Substitutions in a minibinder against ribonuclease P protein component 4

The surface that this binder covered on ribonuclease P protein component 4, from Thermoprotei, was largely helical, with aromatic and aliphatic side chains interspersed among arginines, lysines and glutamates. The binder was a helical miniprotein of 77 residues. All structures and outcomes here were computed from models of the interface, so every statement about binding is a prediction and none is a measurement.

Target sequence: MKRDEREIRDLARQRIKRLLEFAAKVYRVEPRLADRYGELSLLIAKKARLHYPDFLKARVCRKCGAFLVVGFSARVRVKNRGKMKYIAVTCLRCGYTRRYPLKRSAVPPKPWYVLYGEVAGHD

Starting binder sequence: GIEEIVEILREMGYSSEEIDEFVEIYREDPKALAEYMLKRFEVEYNIFMKEYDKAREILEGMPESVKKAFAKPLENQ

Predicted structure:
Amino acid sequence: MKRDEREIRDLARQRIKRLLEFAAKVYRVEPRLADRYGELSLLIAKKARLHYPDFLKARVCRKCGAFLVVGFSARVRVKNRGKMKYIAVTCLRCGYTRRYPLKRSAVPPKPWYVLYGEVAGHD
Amino acid sequence: GIEEIVEILREMGYSSEEIDEFVEIYREDPKALAEYMLKRFEVEYNIFMKEYDKAREILEGMPESVKKAFAKPLENQ
């Protein structure tokens, strides 16, 4: 009997979440090894055909798999483009930048920069 | 610290005996535990994706205690 695709995606999402929690502790020991955990997380998401969940986007560079820690492997800047303000989150490993507009209605659905700060400062 | 690592490992479902083993590896070299756990997670991933031959290949270079830990998930595969 084939397993329900929804069940597979839910299991993969749960596994990725736990894997990234462990990778946050690995980062303090060896940042490049935490990147390998990030790469595995992206592989799991791809194989399970997940839409990338916000917690994965917040922790791993979509392009290179680097584990993102604000102030070390990731940079957060508030920038202006013309009259529009936005938050730029840049992976310092590969340069990929994710942007969030700073209009009242354009706030990201999750407090991703709070999550970054919590992981980086919790140890 | 090591207490936070132990809590995460408990949440992942590891037994107290397994966690004691992991803690011993950590005490010798935290980087060694990170490498060891990465390989265990890669085995789990391959089993989850039904890539059983790949899972067995990774296990070939690991201690017998680890091979025994995955014997049941690989049974009849």

In the starting model, binder helix 1 lay against target R18, E21, F22 and K25. Binder helix 3 ran from target V26, V29 and L33, past Y37 and L40, to K47 and I8. Each design below was made from the best design up to that point, called the parent, and compared with it.

1. L9K with L38I was strongly disfavored by the calculation. In the parent, binder L9 touched target F22, while binder L38 lay against target R36 and Y37 and shared a backbone hydrogen bond with Y37. The variant could not be placed reliably, so its contacts were unknown. A charge in a nonpolar contact is often costly, and isoleucine, which branches near the backbone, suits a helix less well than leucine. Either substitution could have been responsible.

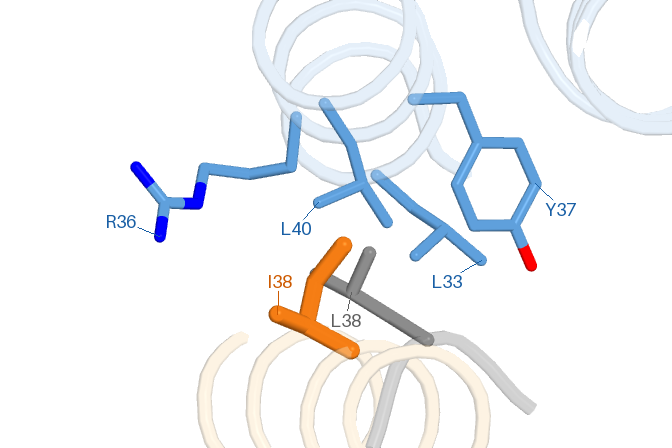
Binder L38I near target L33, R36, Y37 and L40, with the old side chain in gray, the new one in orange and target residues in blue. Here and below, any dashes link polar atoms that lie close in one sampled model; the text follows the consensus of the predictions, so the two can differ.

2. I5L came out far behind in the prediction. Binder I5, in helix 1, had rested against target K25, whose long hydrocarbon stem can make nonpolar contacts. No dependable model of the complex emerged with leucine. Since the two side chains are isomers, the result suggested that shape mattered at this position, beyond hydrophobicity alone.

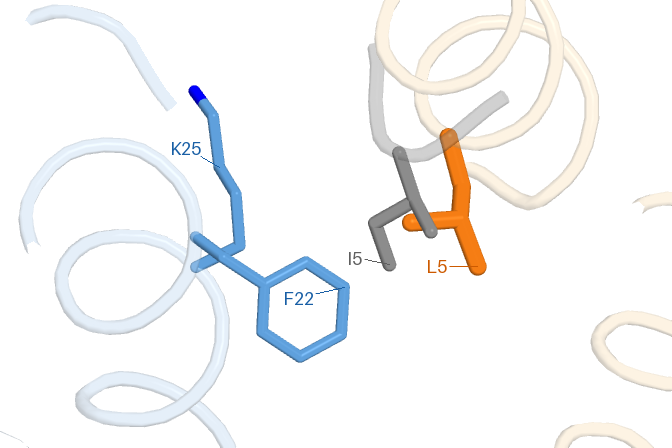
Binder I5L, laid onto the parent's pose, beside target F22 and K25.

3. The design with M12A and F41L was expected to be a much weaker binder. Binder M12 in helix 1 had contacted target R18, and binder F41 in helix 3 had met the ring of target Y37. Both substitutions removed nonpolar bulk and may have left gaps at the interface, but the variant's position was too uncertain to show this.

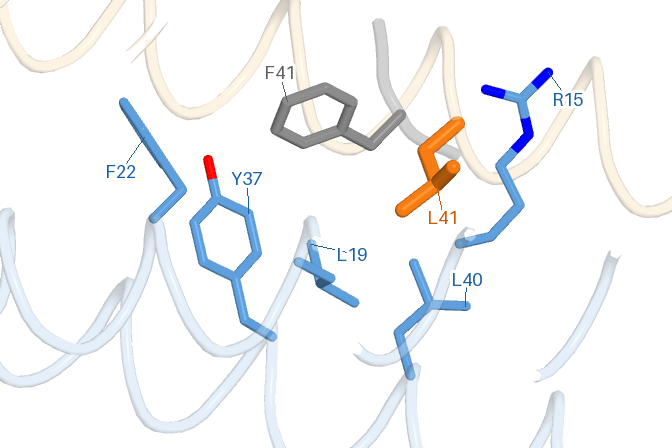
Binder F41L among target R15, L19, F22, Y37 and L40.

4. E11L together with F41L underperformed by a wide margin in silico. Binder E11 had been close to target E21, so a neutral side chain might in principle have eased repulsion between the acids. Any such benefit failed to show when binder F41 also lost the ring that met target Y37. The modeling gave no trustworthy arrangement from which to judge either change.

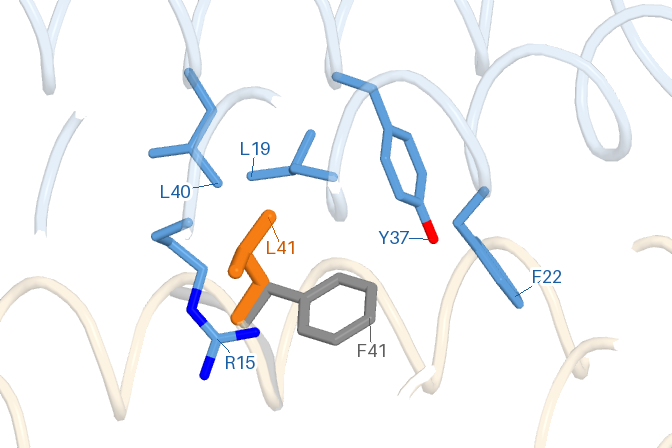
Binder F41L, superimposed on the parent's pose, with target R15, L19, F22, Y37 and L40.

5. Pairing F41L with F48A put the design far behind in the prediction. These binder phenylalanines sat two turns apart on helix 3, with F41 against target Y37 and F48 against target I8. Shrinking both plausibly deprived that face of the helix of needed surface, although the new contacts could not be determined.

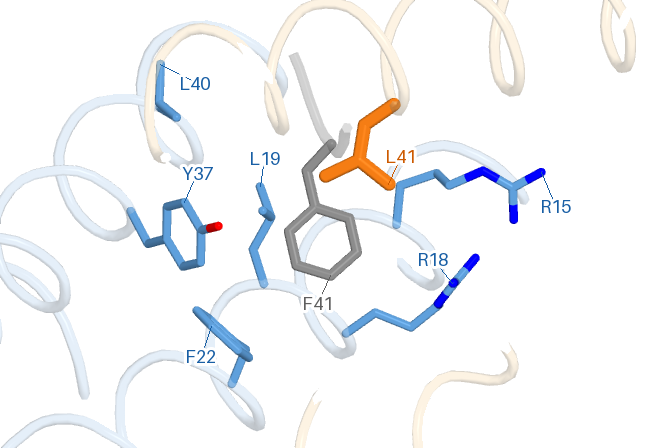
Binder F41L surrounded by target R15, R18, L19, F22, Y37 and L40.

6. Y45F was disfavored by the calculation. Binder Y45 had occupied a nonpolar patch formed by target L40, L43 and I44, and the substitution removed only its hydroxyl group. The variant lacked a reliable binding mode. The parent showed no hydrogen bond from that hydroxyl to the target, so the contacts did not explain the loss.

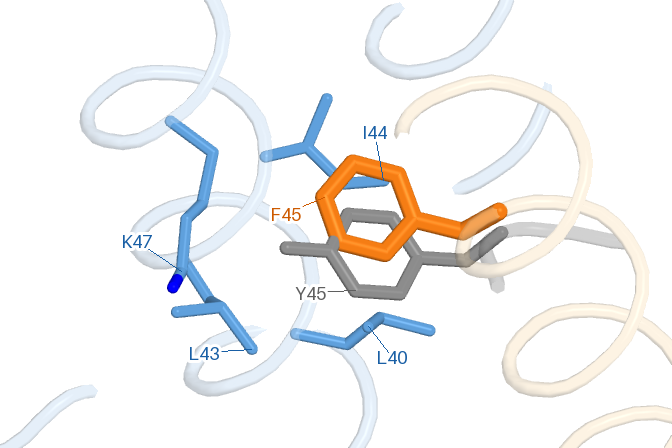
Binder Y45F facing target L40, L43, I44 and K47.

7. F41W combined with E44S was expected to give a far weaker binder. In the parent, binder F41 touched target Y37 and binder E44 formed a salt bridge with target R15. Tryptophan may have been too large for the site, and serine could not supply the charge that paired with arginine. Both explanations remained inferences, as the variant's placement was unresolved.

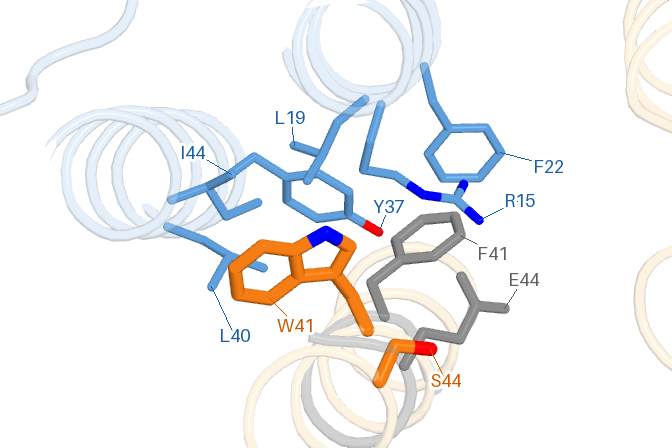
Binder F41W and E44S, laid onto the parent's pose, near target R15, L19, F22, Y37, L40 and I44.

8. E11W underperformed heavily in silico. The substitution removed the binder's negative charge near target E21 but introduced a large ring system, and no credible complex was obtained. Perhaps tryptophan fitted poorly, or perhaps the glutamate was useful near the positive target R18. A nearby like charge was evidently not enough to mark a residue as easy to replace.

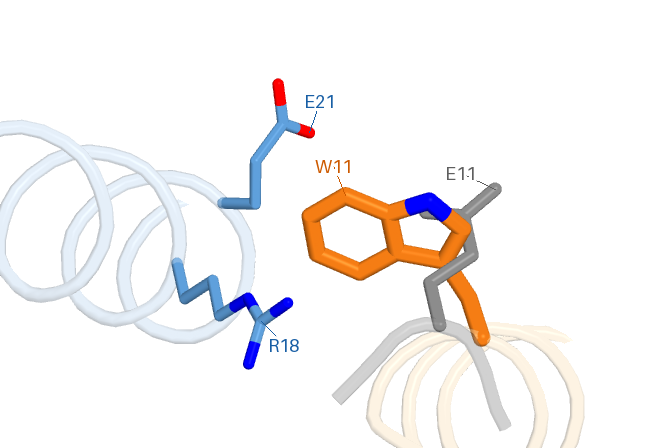
Binder E11W next to target R18 and E21.

9. The calculation strongly disfavored F41L with F48D. The binder gave up the rings that had met target Y37 and I8, and its new position was uncertain. Aspartate is short and charged, making it an unlikely partner for an isoleucine. Every design containing F41L had fallen far behind, which cast suspicion on that substitution, but it was never tested alone.

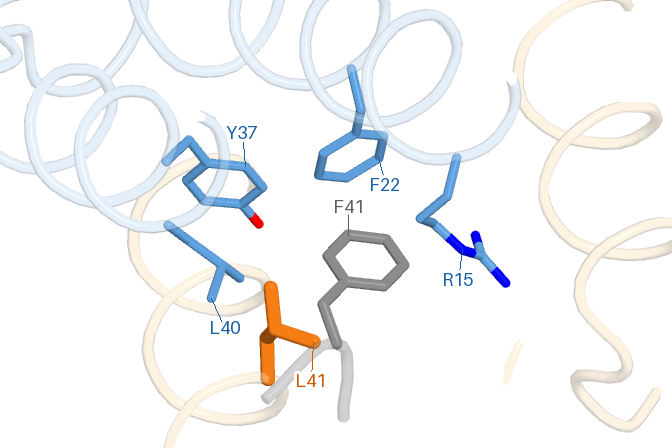
Binder F41L, overlaid on the parent's pose, with target R15, F22, Y37 and L40.

10. With I5Q, the design was expected to be a much weaker binder. A polar amide replaced the branched hydrocarbon that had leaned on target K25, and the modeling did not settle on a bound structure. Glutamine can in principle accept a hydrogen bond from lysine, but this result and that of I5L pointed to a preference for isoleucine's particular nonpolar shape.

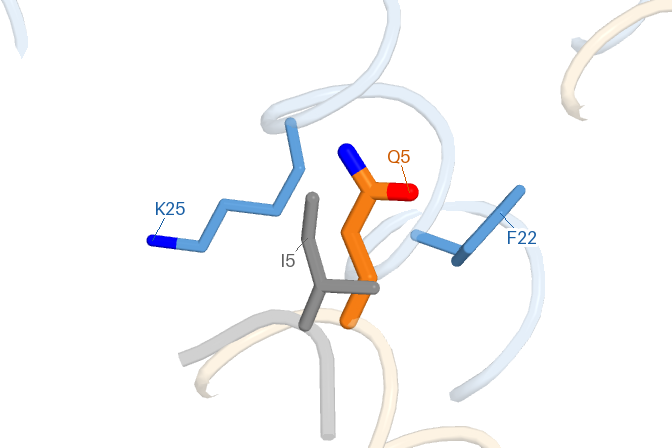
Binder I5Q alongside target F22 and K25.

11. A34F came out ahead in the prediction. Binder A34, early in helix 3, had touched target V26. The phenylalanine kept that contact and the backbone hydrogen bond with target Y37, and also reached target F22, V29 and L33. The ring probably filled a hydrophobic hollow that a methyl group had left mostly empty. Farther along the binder, E42 gained a contact with target L40 and E51 a salt bridge with target K47. This design became the parent, and A34F was carried forward.

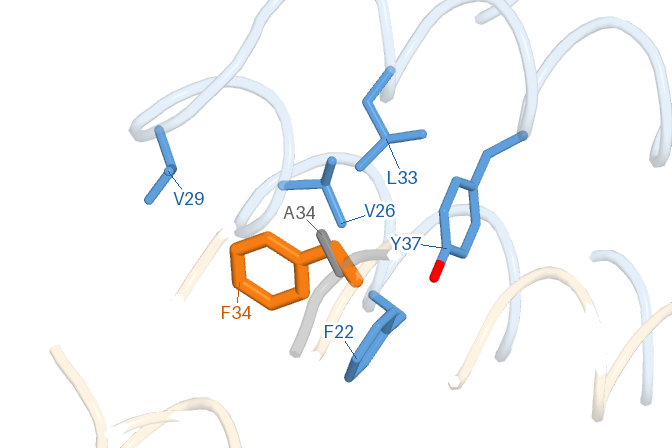
Binder A34F among target F22, V26, V29, L33 and Y37.

12. M49A with I58K underperformed the new parent in silico. Binder position 49 still touched target K47 as alanine, while position 58, in helix 4, made no persistent target contact before or after. Binder F48 gained a contact with target K47, and binder Y52 met target I8 and K47. However, binder E4 lost a salt bridge with target R28, and binder F41 and E42 parted from target F22 and L40, respectively. Lysine may have disturbed the binder's own fold, or alanine may have shifted its seating; the design could not separate these effects.

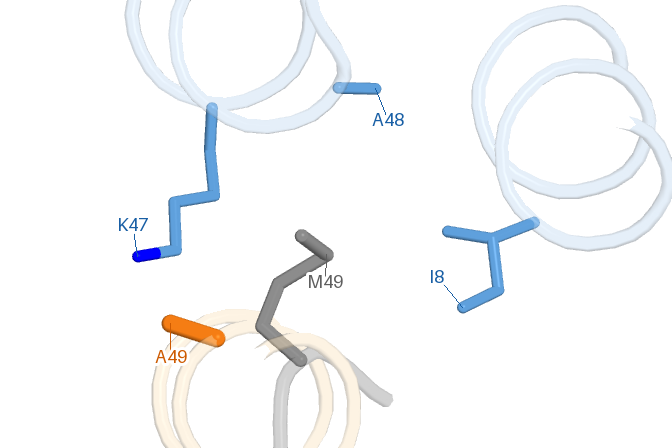
Binder M49A near target I8, K47 and A48.

13. I5L, now made in the presence of F34, was strongly disfavored by the calculation. Binder I5 contacted both target F22 and K25 in this parent, whereas the leucine variant could not be positioned with any certainty. A large loss in both backgrounds strengthened the inference that the branching of isoleucine mattered, whether for the interface or for the binder's own packing.

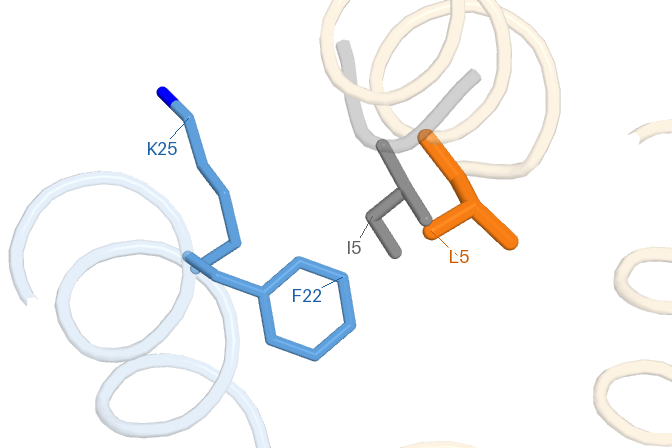
Binder I5L, superimposed on the parent's pose, with target F22 and K25.

14. The combination of L38M and F48E came out far behind in the prediction. Binder L38 had lain against target R36 and Y37, and binder F48 had covered target I8, L11 and A12. Glutamate probably suited that nonpolar patch poorly, and flexible methionine may have been a looser fit than leucine. There was no dependable structure to check either idea against.

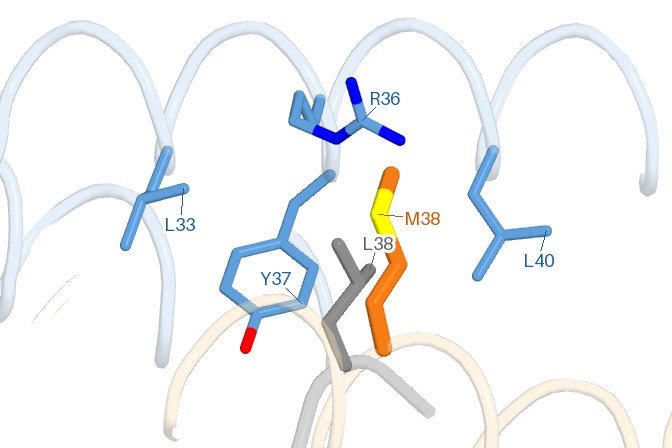
Binder L38M beside target L33, R36, Y37 and L40.

15. Y45W was expected to make a far weaker binder. In the parent, binder Y45 nestled among target L40, L43, I44 and K47. Tryptophan preserved aromatic character, but its fused rings may have been too broad for that space. The variant's placement was doubtful, so crowding was only a plausible explanation.

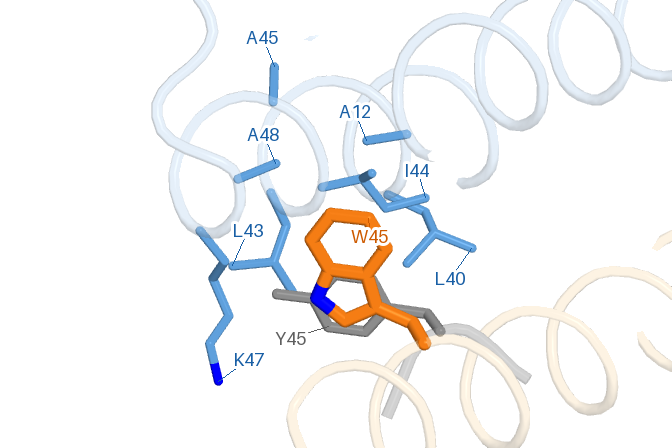
Binder Y45W, laid onto the parent's pose, near target A12, L40, L43, I44, A45, K47 and A48.

16. E44D with F48Y greatly underperformed in silico, and no convincing complex was found. Aspartate kept the charge with which binder E44 had paired with target R15, but had a shorter reach. Tyrosine kept the ring of binder F48, but added a hydroxyl at a position that had faced target I8, L11 and A12. Either change might have spoiled the fit, conservative though both looked in sequence.

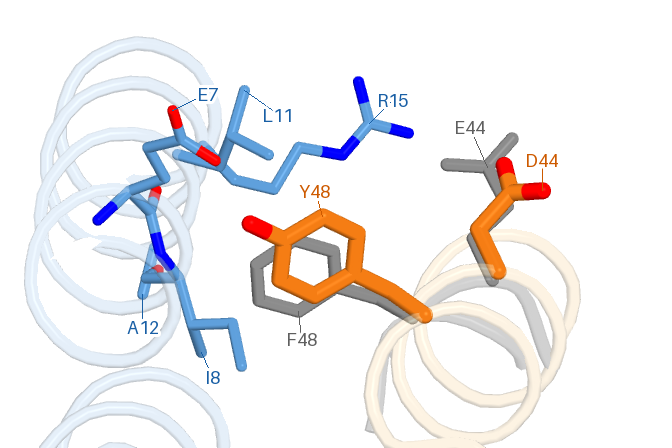
Binder F48Y and E44D, overlaid on the parent's pose, with target E7, I8, L11, A12 and R15.

17. Y45F together with M49A was strongly favored by the calculation. Binder F45 contacted target L40, L43, I44 and K47, as the tyrosine had, and binder A49 retained the contact with target K47. The differences appeared elsewhere: binder M12 reached target L19, binder F34 reached target K25, and binder F48 reached target K47. Meanwhile, binder E4 lost its salt bridge with target R28, and binder I8 and E42 lost contact with target K25 and L40, respectively. Trimming side chains on neighboring turns may have let helix 3 settle more comfortably. Yet Y45F alone had fallen behind in the starting design, as had M49A with I58K in this parent, so any benefit seemed to depend on context, and neither substitution could be credited alone. Both were kept.

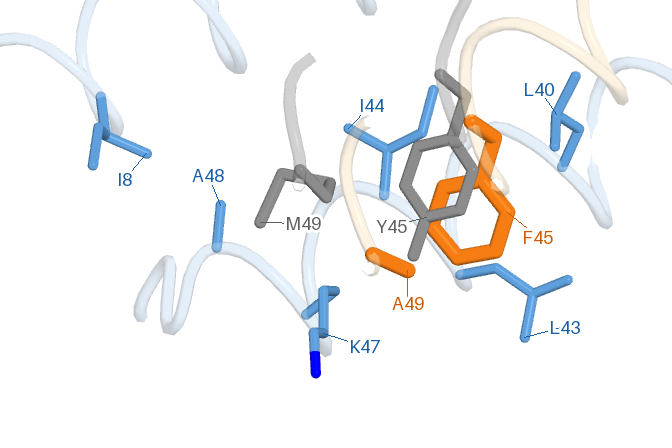
Binder Y45F and M49A facing target I8, L40, L43, I44, K47 and A48.

Design 17 was the best overall. It carried A34F, Y45F and M49A, all in helix 3, and came out far ahead of the starting design in the prediction, with a confidently modeled interface.

Final binder sequence: GIEEIVEILREMGYSSEEIDEFVEIYREDPKALFEYMLKRFEVEFNIFAKEYDKAREILEGMPESVKKAFAKPLENQ

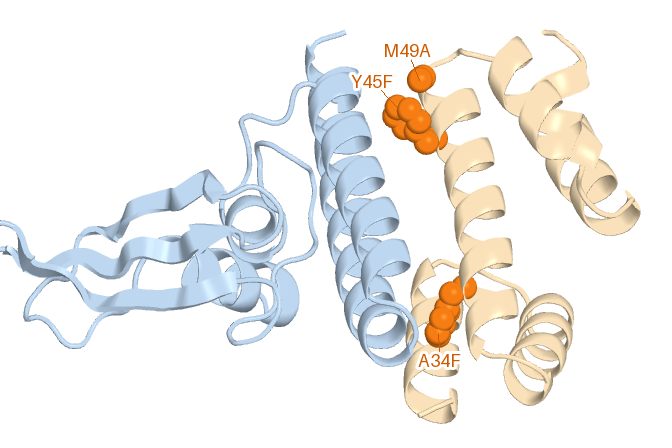
The whole final complex, with the target in pale blue, the binder in pale orange and the side chains changed by A34F, Y45F and M49A as orange spheres.

For this target, the predictions favored a row of phenylalanines along binder helix 3. The clearest evidence was for binder F34, which helped as a single substitution and finally lay against target F22, K25, V26 and V29. Binder F41 met target L19, F22 and Y37; binder F45 covered target L40, L43, I44 and K47; and binder F48 met target I8, K47 and A48. Phenylalanine at binder position 45 was favored in the company of F34 and a small A49, but not on its own.

Around these rings, the favored design kept aliphatic side chains: binder I5, I8, L9 and M37 around target F22, binder M12 against target R18 and L19, and binder L38 against target R36 and Y37. Glutamates complemented the nearby positive charges, with binder E4, E11, E42 and E44 forming salt bridges to target K25, R18, R36 and R15, respectively. Most of these roles were read from the model and were not isolated by a substitution.

The predictions argued most directly against leucine or glutamine at binder position 5 and tryptophan at positions 11 and 45. They also disfavored every design that altered binder L9, M12, L38, F41, E44 or F48, although those substitutions always came in pairs. Overall, they favored filling the nonpolar space near target V26 while preserving the shape of most neighboring hydrophobic contacts and the full reach of the glutamates.